Designing a nanobody against the thioredoxin domain of 5'-adenylylsulfate reductase-like 4

An arginine sits in a loop at this binding site, its long, positively charged side chain standing out beside a largely nonpolar patch of helical surface. It belongs to the target, the thioredoxin domain of 5'-adenylylsulfate reductase-like 4 from Arabidopsis thaliana. The binder is a nanobody (VHH) of 124 residues. All structures and outcomes described here are computed predictions, not laboratory measurements.

Target sequence: GVESDERPRFVAVTEGDERWLQIALDMIHKNKCDYVALLFYASWCPFSRSFRPSFDVISSLYSSIPHFAIKESSIKPSTLSKYGVHGFPTLLLLNSTMRARYRGTRMLDSLVAFYSDVTG

Starting binder sequence: QLQLVESGGGLVQAGGSLRLSCTASGRIFLVGWFRQGPGKEREFVASIVRKIDRTYYADSVKGRFTISRDNAKNTLYLQMNSLKSEDTAVYYCAKIIFVGGDDTREWVKSADVWGKGTRVTVSS

Modelled complex:
Amino acid sequence: GVESDERPRFVAVTEGDERWLQIALDMIHKNKCDYVALLFYASWCPFSRSFRPSFDVISSLYSSIPHFAIKESSIKPSTLSKYGVHGFPTLLLLNSTMRARYRGTRMLDSLVAFYSDVTG
Amino acid sequence: QLQLVESGGGLVQAGGSLRLSCTASGRIFLVGWFRQGPGKEREFVASIVRKIDRTYYADSVKGRFTISRDNAKNTLYLQMNSLKSEDTAVYYCAKIIFVGGDDTREWVKSADVWGKGTRVTVSS
């Protein structure tokens, strides 16, 4: 059949921590998916809370991409720095060679444009 | 310019049903129904995300109203069952630009382009 029909569908955002970040990277290395999406968030941050519903919707629209939400308290500060996460929320799309950071708002049109531009 | 046209409003007996329609002149990713009762501010009723089966409902209508769509006709529907006098309002369809989640006031803030509205009157 068509290659897209054989790809797993990821129906829900996974709440992740340091271990889940490593699992996400491993999925790319093992060619289980072309991209992963990482949302770094803080429960005390109003912008993180207002953004999350749009992230949940975009994850369903791009179900061939596994989506992970990673709480700041469940990950080392050094790991956040390694990924260039200096504020919340931070949304990254990763593949084996690149890391793209979303710079927009919670608007769905902006998120769709970002995903489309990155994943082609 | 995006245009939204509602239809299907009217007078209906309490306990009855009515189906509203909204036709859009262009594609919309997130679209919904709002209403304004007599002397009240506009409030969120229901929304649906294009291409996926993700819906949101105000608590006051859950279990009674169903939002749906026909992509071939670019039409949004609101099936209203078990109608009550407090459902009397002008009903609007609107393009929504971000997801409000559980906060009904966020949904109202997100409404960008509004239709002209269709009046629903529920008689006791």

Residues are numbered sequentially along each chain, not by an antibody scheme. On the target, the loop supplies Arg106 and Met107, while helices supply Pro53, Ser54, Asp56, Val57, Ser60, Leu61, Leu108, Asp109 and Val112.

In the starting complex, binder Phe29, Leu30 and Val49 rest against target Val112, Leu108 and Val57, respectively. Binder Ile52 and Arg54 meet the helix around target Ser60. Binder residues 97 to 99 reach across the target loop and the neighbouring helical surface, and binder Glu106 pairs with target Arg106, which happens to share its number. Every edit is made in the binder, on the best design so far, and is judged against that design.

1. The prediction for Arg50→Ser/Phe98→Asp is that binding is sharply down. In the starting design, binder Arg50 only grazes target Leu61, while the ring of binder Phe98 lies against target Arg106. The variant has no reliable placement on the target, so its new contacts are unknown. The edits together remove a positive charge, add a negative one and shrink both side chains, and their effects cannot be separated here. Neither is kept.

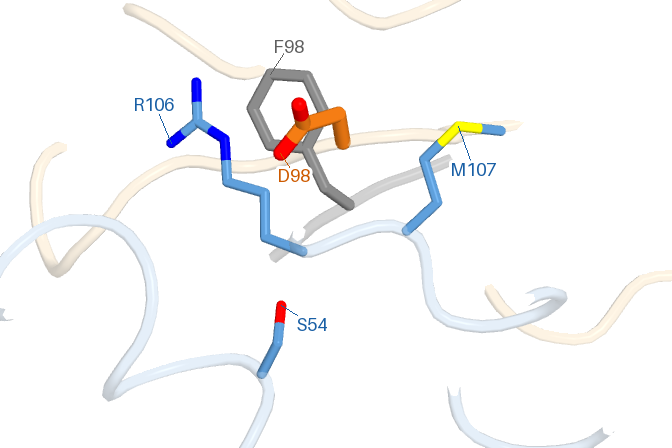
Phe98→Asp is laid onto the earlier design's pose, with the old side chain in gray, the new one in orange, and target Ser54, Arg106 and Met107 in blue. Dashes in these pictures mark polar contacts in a single prediction; the text follows the consensus of the predictions, so the two can differ.

2. With Phe98→Ser, the binder is predicted to underperform the best design so far. Phenylalanine offers target Arg106 a broad, flat face, a common partner for an arginine side chain. The model cannot say with confidence where the serine variant sits. A plausible reading is that serine gives up the ring's contact and is too short to supply another in its place. Phe98 stays.

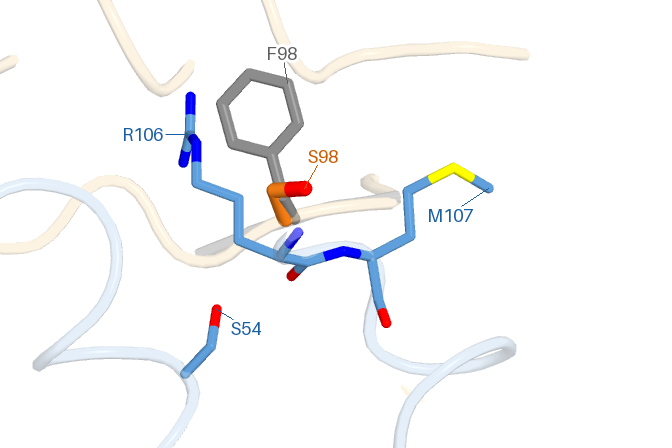
Phe98→Ser is shown with target Ser54, Arg106 and Met107.

3. Binding to the target after Phe29→Ser is, by prediction, greatly reduced. Binder Phe29, in the first antigen-binding loop, makes a nonpolar contact with target Val112, and no dependable complex emerges once it is replaced. A small hydroxyl side chain probably cannot cover this hydrophobic part of the target, although an effect on the shape of the binder's own loop is also possible. The edit is dropped.

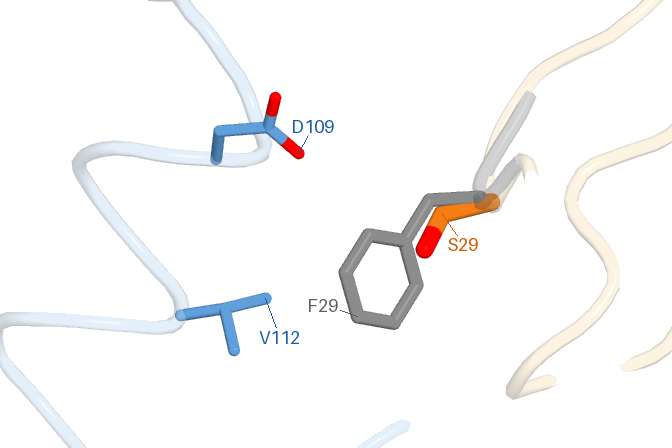
Phe29→Ser is laid onto the earlier design's pose beside target Asp109 and Val112.

4. The expected effect of Tyr56→Arg is that binding gets much weaker. Binder Tyr56 makes only a glancing contact with target Val57, and the arginine variant cannot be positioned with confidence. So light a contact does not explain so large a loss. The tyrosine may support the binder's own structure, or a positive charge may be unwelcome there. Tyr56 is retained.

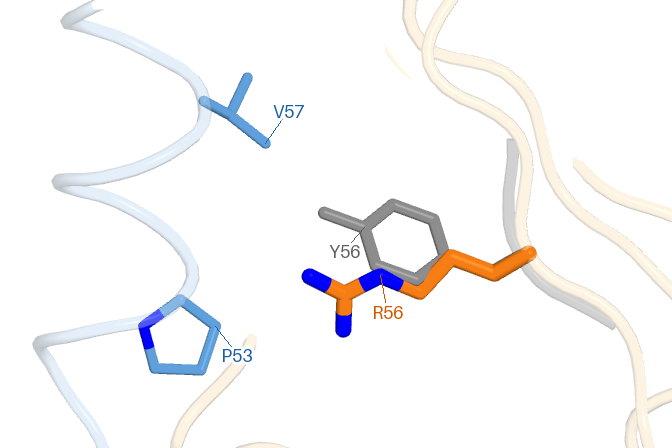
Tyr56→Arg is laid onto the earlier design's pose beside target Pro53 and Val57.

5. For Val99→Tyr, the computed call is that binding is far down. Binder Val99 nestles among target Pro53, Ser54, Val57 and Leu108, touching both helical stretches of the site. With tyrosine, the binding geometry becomes uncertain. Valine is compact and nonpolar, and the likely difficulty is that a long aromatic side chain with a polar tip does not fit the same space. Val99 remains.

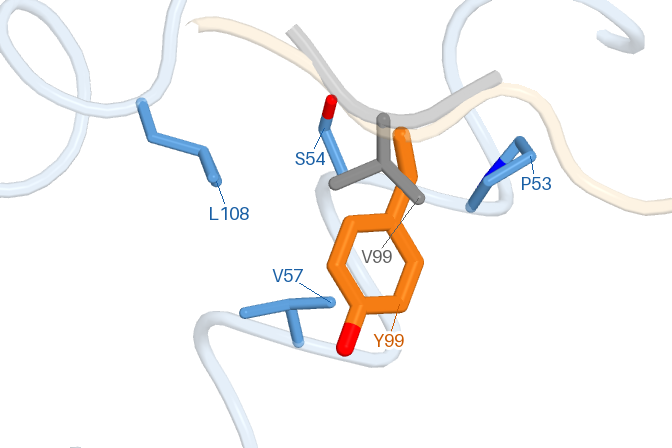
Val99→Tyr is shown among target Pro53, Ser54, Val57 and Leu108.

6. With Ile97→Leu, the modelled binder outperforms the best design so far. Before and after the edit, binder residue 97 lies against target Met107 and forms a backbone-to-backbone hydrogen bond with target Leu108. The two side chains are nonpolar isomers, and leucine may settle more comfortably against the flexible methionine, but the unchanged contacts do not establish a reason. Leu97 is carried forward.

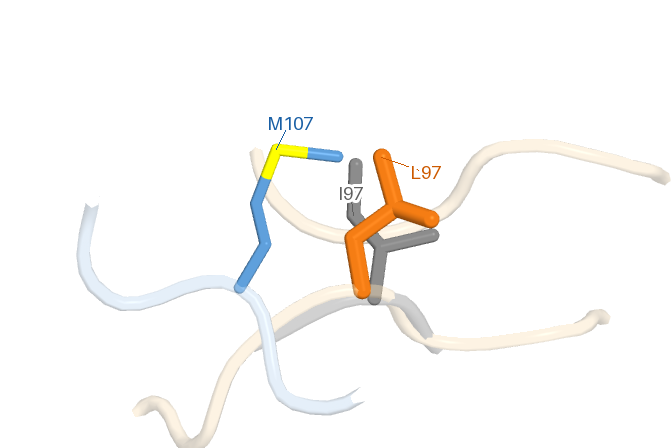
Ile97→Leu is shown next to target Met107.

7. Predicted binding after Glu106→Ile is severely reduced. Binder Glu106 forms a salt bridge with target Arg106, setting its carboxylate against the positive guanidinium group. Isoleucine can offer neither a charge nor a side-chain hydrogen bond, and the variant yields no trustworthy arrangement of the two proteins. This suggests that the charge pair helps hold the binder at the target loop. Glu106 stays.

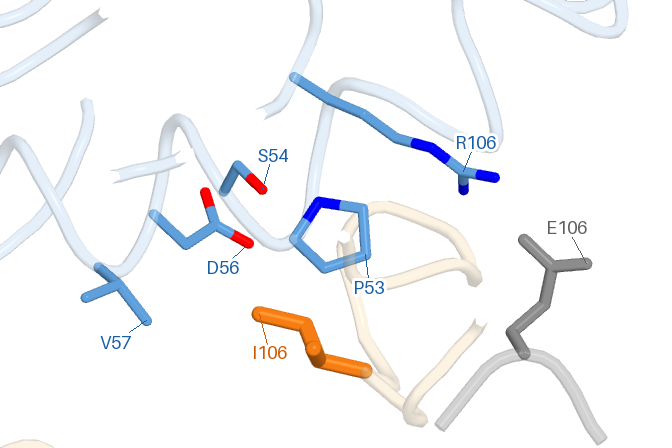
Glu106→Ile is laid onto the earlier design's pose with target Pro53, Ser54, Asp56, Val57 and Arg106.

8. The modelled effect of Ile52→Lys is that binding gets far weaker. Binder Ile52, in the second antigen-binding loop, sits against target Ser60 and Leu61. Where the lysine would lie is unclear, because the variant is not docked with any certainty. Burying a charged amino group beside a leucine means stripping away its water with little in return, which may account for the loss. The edit is discarded.

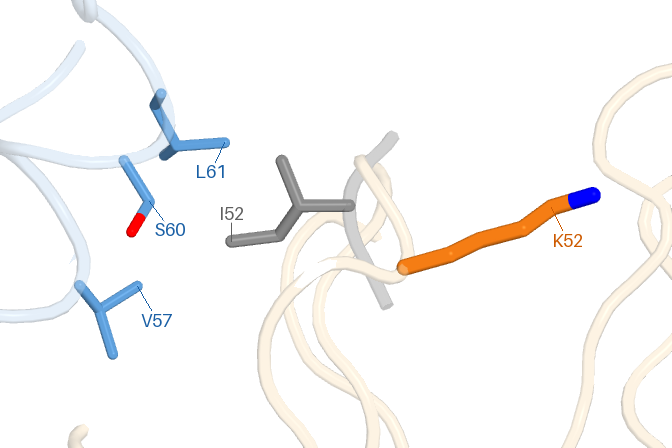
Ile52→Lys is shown with target Val57, Ser60 and Leu61.

9. The prediction for Gly101→Tyr is that binding is steeply down. Binder Gly101 just brushes target Pro53, and the variant lacks a convincing bound position. Glycine fits where other residues have no room and permits backbone turns that they resist. Either property could matter in this long third antigen-binding loop, but the contacts alone do not settle the cause. Gly101 is kept.

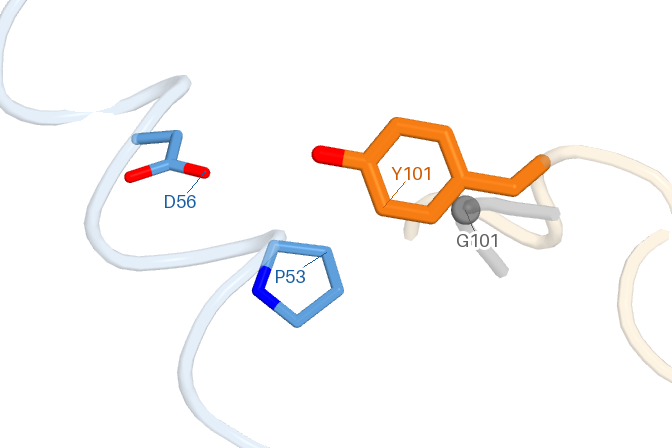
Gly101→Tyr is shown near target Pro53 and Asp56.

10. With Arg54→Leu/Phe98→Gly, the binder is expected to fall far short of the best design so far. Beforehand, binder Arg54 hydrogen-bonds to target Ser60 and binder Phe98 leans on target Arg106. Afterwards the complex is too uncertain to read. Leucine has no polar group to replace the arginine's, and glycine leaves no side chain at all while loosening the backbone. Either edit or both could be responsible, and neither is adopted.

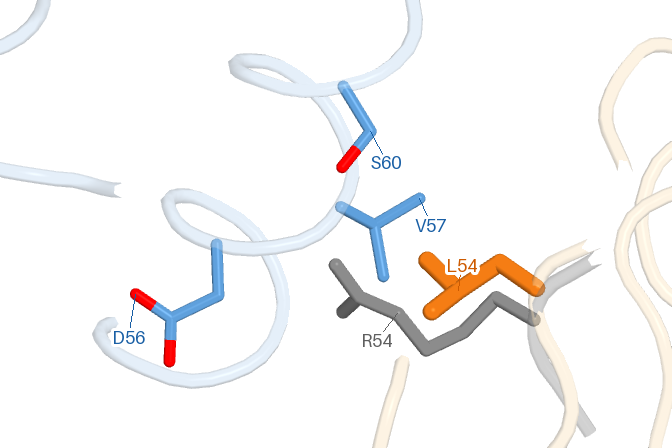
Arg54→Leu is shown with target Asp56, Val57 and Ser60.

11. Computed binding after Leu97→Thr is essentially unchanged. Binder Thr97 keeps both the contact with target Met107 and the backbone hydrogen bond to target Leu108. The position may tolerate a smaller, more polar residue because that bond needs no particular side chain. Threonine also branches at its first side-chain carbon, as isoleucine does, so branching alone cannot explain the earlier advantage of leucine over isoleucine. With no gain to carry forward, Leu97 stays.

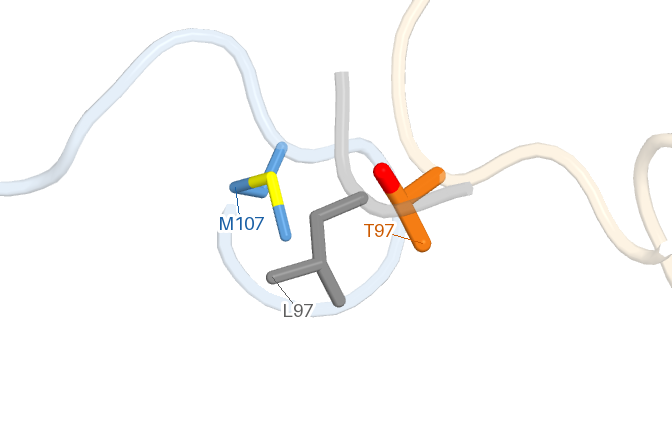
Leu97→Thr is shown next to target Met107.

12. The predicted effect of Phe29→Leu/Val31→Met is that binding gets much stronger. Where binder Phe29 touches target Val112, Leu29 instead meets target Leu61 and Leu108, bridging the two helical stretches. Binder residue 31 has no persistent contact with the target as either valine or methionine. The new cluster of leucines is an appealing explanation, and it agrees with the poor showing of serine at position 29. Met31 could also help by reshaping the binder from within, however, so the gain belongs to the pair. Both edits are carried forward.

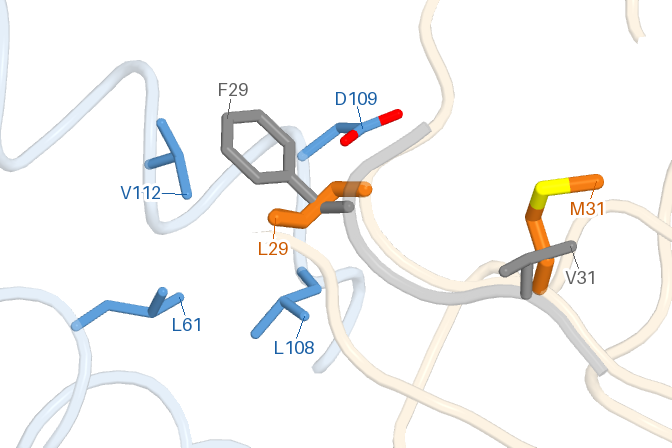
Phe29→Leu/Val31→Met is shown with target Leu61, Leu108, Asp109 and Val112.

13. For Arg54→Leu/Glu106→Trp, the computed call is that binding is sharply down. In the best design so far, binder Arg54 lies along target Val57 and hydrogen-bonds to target Ser60, whereas Leu54 scarcely reaches Val57. Binder Trp106 rests against target Arg106 but cannot reproduce the glutamate's salt bridge. A backbone hydrogen bond from binder Val99 to target Ser54 also disappears. Nonpolar surface seems a poor substitute for these polar links, though the share due to each edit is unknown. Both are set aside.

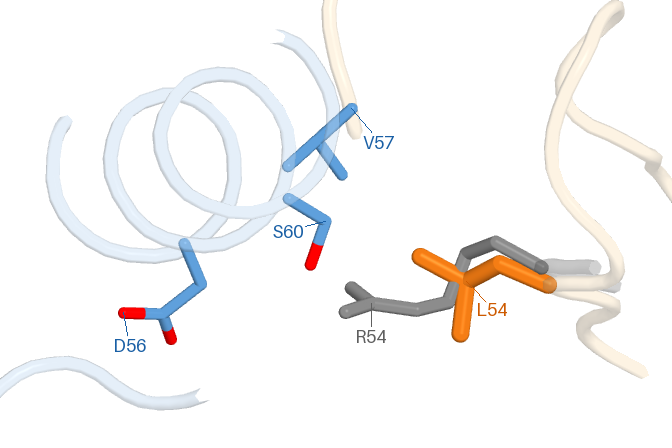
Arg54→Leu is shown beside target Asp56, Val57 and Ser60.

14. With Phe98→Asp alone, the binder is predicted to underperform the best design so far by a wide margin. Binder Asp98 still lies against target Arg106, and it adds a salt bridge to that residue and a hydrogen bond to the backbone of target Met107. Meanwhile the backbone of binder Val99 trades its hydrogen bond with target Ser54 for one with target Arg106. These contacts look attractive and do not readily explain the result. The cost of dehydrating a carboxylate may outweigh them, especially as binder Glu106 already pairs with the same arginine. Phe98 is retained.

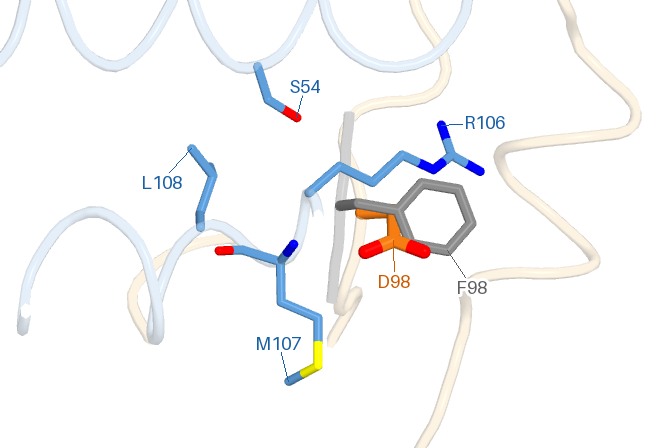
Phe98→Asp is shown with target Ser54, Arg106, Met107 and Leu108.

15. Modelled binding after Phe98→Asn is about the same. Binder Asn98 preserves the contact with target Arg106, also touches target Met107 and hydrogen-bonds to its backbone. Elsewhere, binder Leu29 loses touch with target Leu61, and binder Val99 loses its backbone hydrogen bond to target Ser54, so gains and losses may cancel. An aromatic ring is evidently not essential here. Because asparagine is close to aspartate in size and shape, the comparison points to charge as the likely problem with Asp98. The design keeps Phe98.

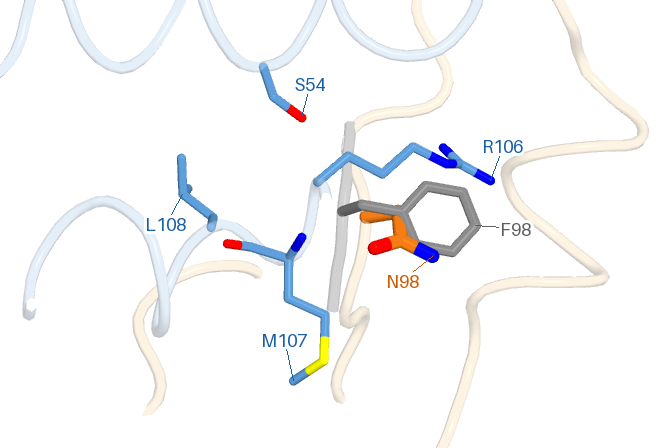
Phe98→Asn is shown with target Ser54, Arg106, Met107 and Leu108.

16. The expected effect of Ser110→Ala is that binding gets stronger. Binder residue 110 makes no lasting contact with the target in either form, so the interface offers no direct explanation. Removing the hydroxyl group might favor a conformation of the third antigen-binding loop that suits the target, but this is conjecture. Ala110 is kept.

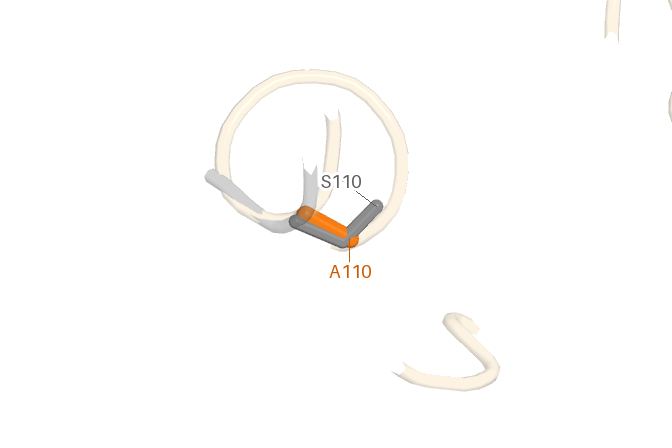
Ser110→Ala is shown, with no target residue near enough to be drawn.

The best design overall carries Phe29→Leu/Val31→Met/Ile97→Leu/Ser110→Ala. It is predicted to bind far better than the starting design, and its interface is modelled with confidence.

Final binder sequence: QLQLVESGGGLVQAGGSLRLSCTASGRILLMGWFRQGPGKEREFVASIVRKIDRTYYADSVKGRFTISRDNAKNTLYLQMNSLKSEDTAVYYCAKILFVGGDDTREWVKAADVWGKGTRVTVSS

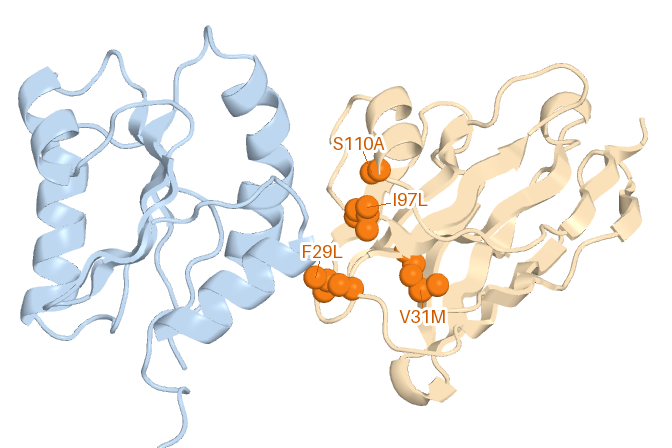
The whole final complex is shown with the target in pale blue, the binder in pale orange, and the side chains that differ from the start as orange spheres.

Against this target, the predictions favor modestly sized nonpolar side chains over the helices. Binder Leu29 and Leu30 cover target Leu108, binder Val49 meets target Val57, and binder Ile52 joins Leu29 on target Leu61. Binder Val99 fits between the helical stretches and hydrogen-bonds through its backbone to target Ser54. Serine at binder position 29, lysine at 52 and tyrosine at 99 are all strongly disfavored.

Around this core, the predictions favor particular polar partners: binder Glu106 for target Arg106, and probably binder Arg54 for target Ser60, although Arg54 is never changed alone. The final model also pairs binder Lys95 with target Asp109 and leaves binder Lys109 near the like charge of target Arg106, but no variant tests either lysine. At the target loop, binder position 97 does well with leucine or threonine and its backbone hydrogen bond intact. Binder position 98 accepts phenylalanine or neutral asparagine, while serine is disfavored and aspartate strongly so, despite its salt bridge.

The predictions also depend on binder residues that touch the target lightly or not at all. They favor keeping Tyr56 and Gly101, placing alanine at 110, and carrying Met31 together with Leu29.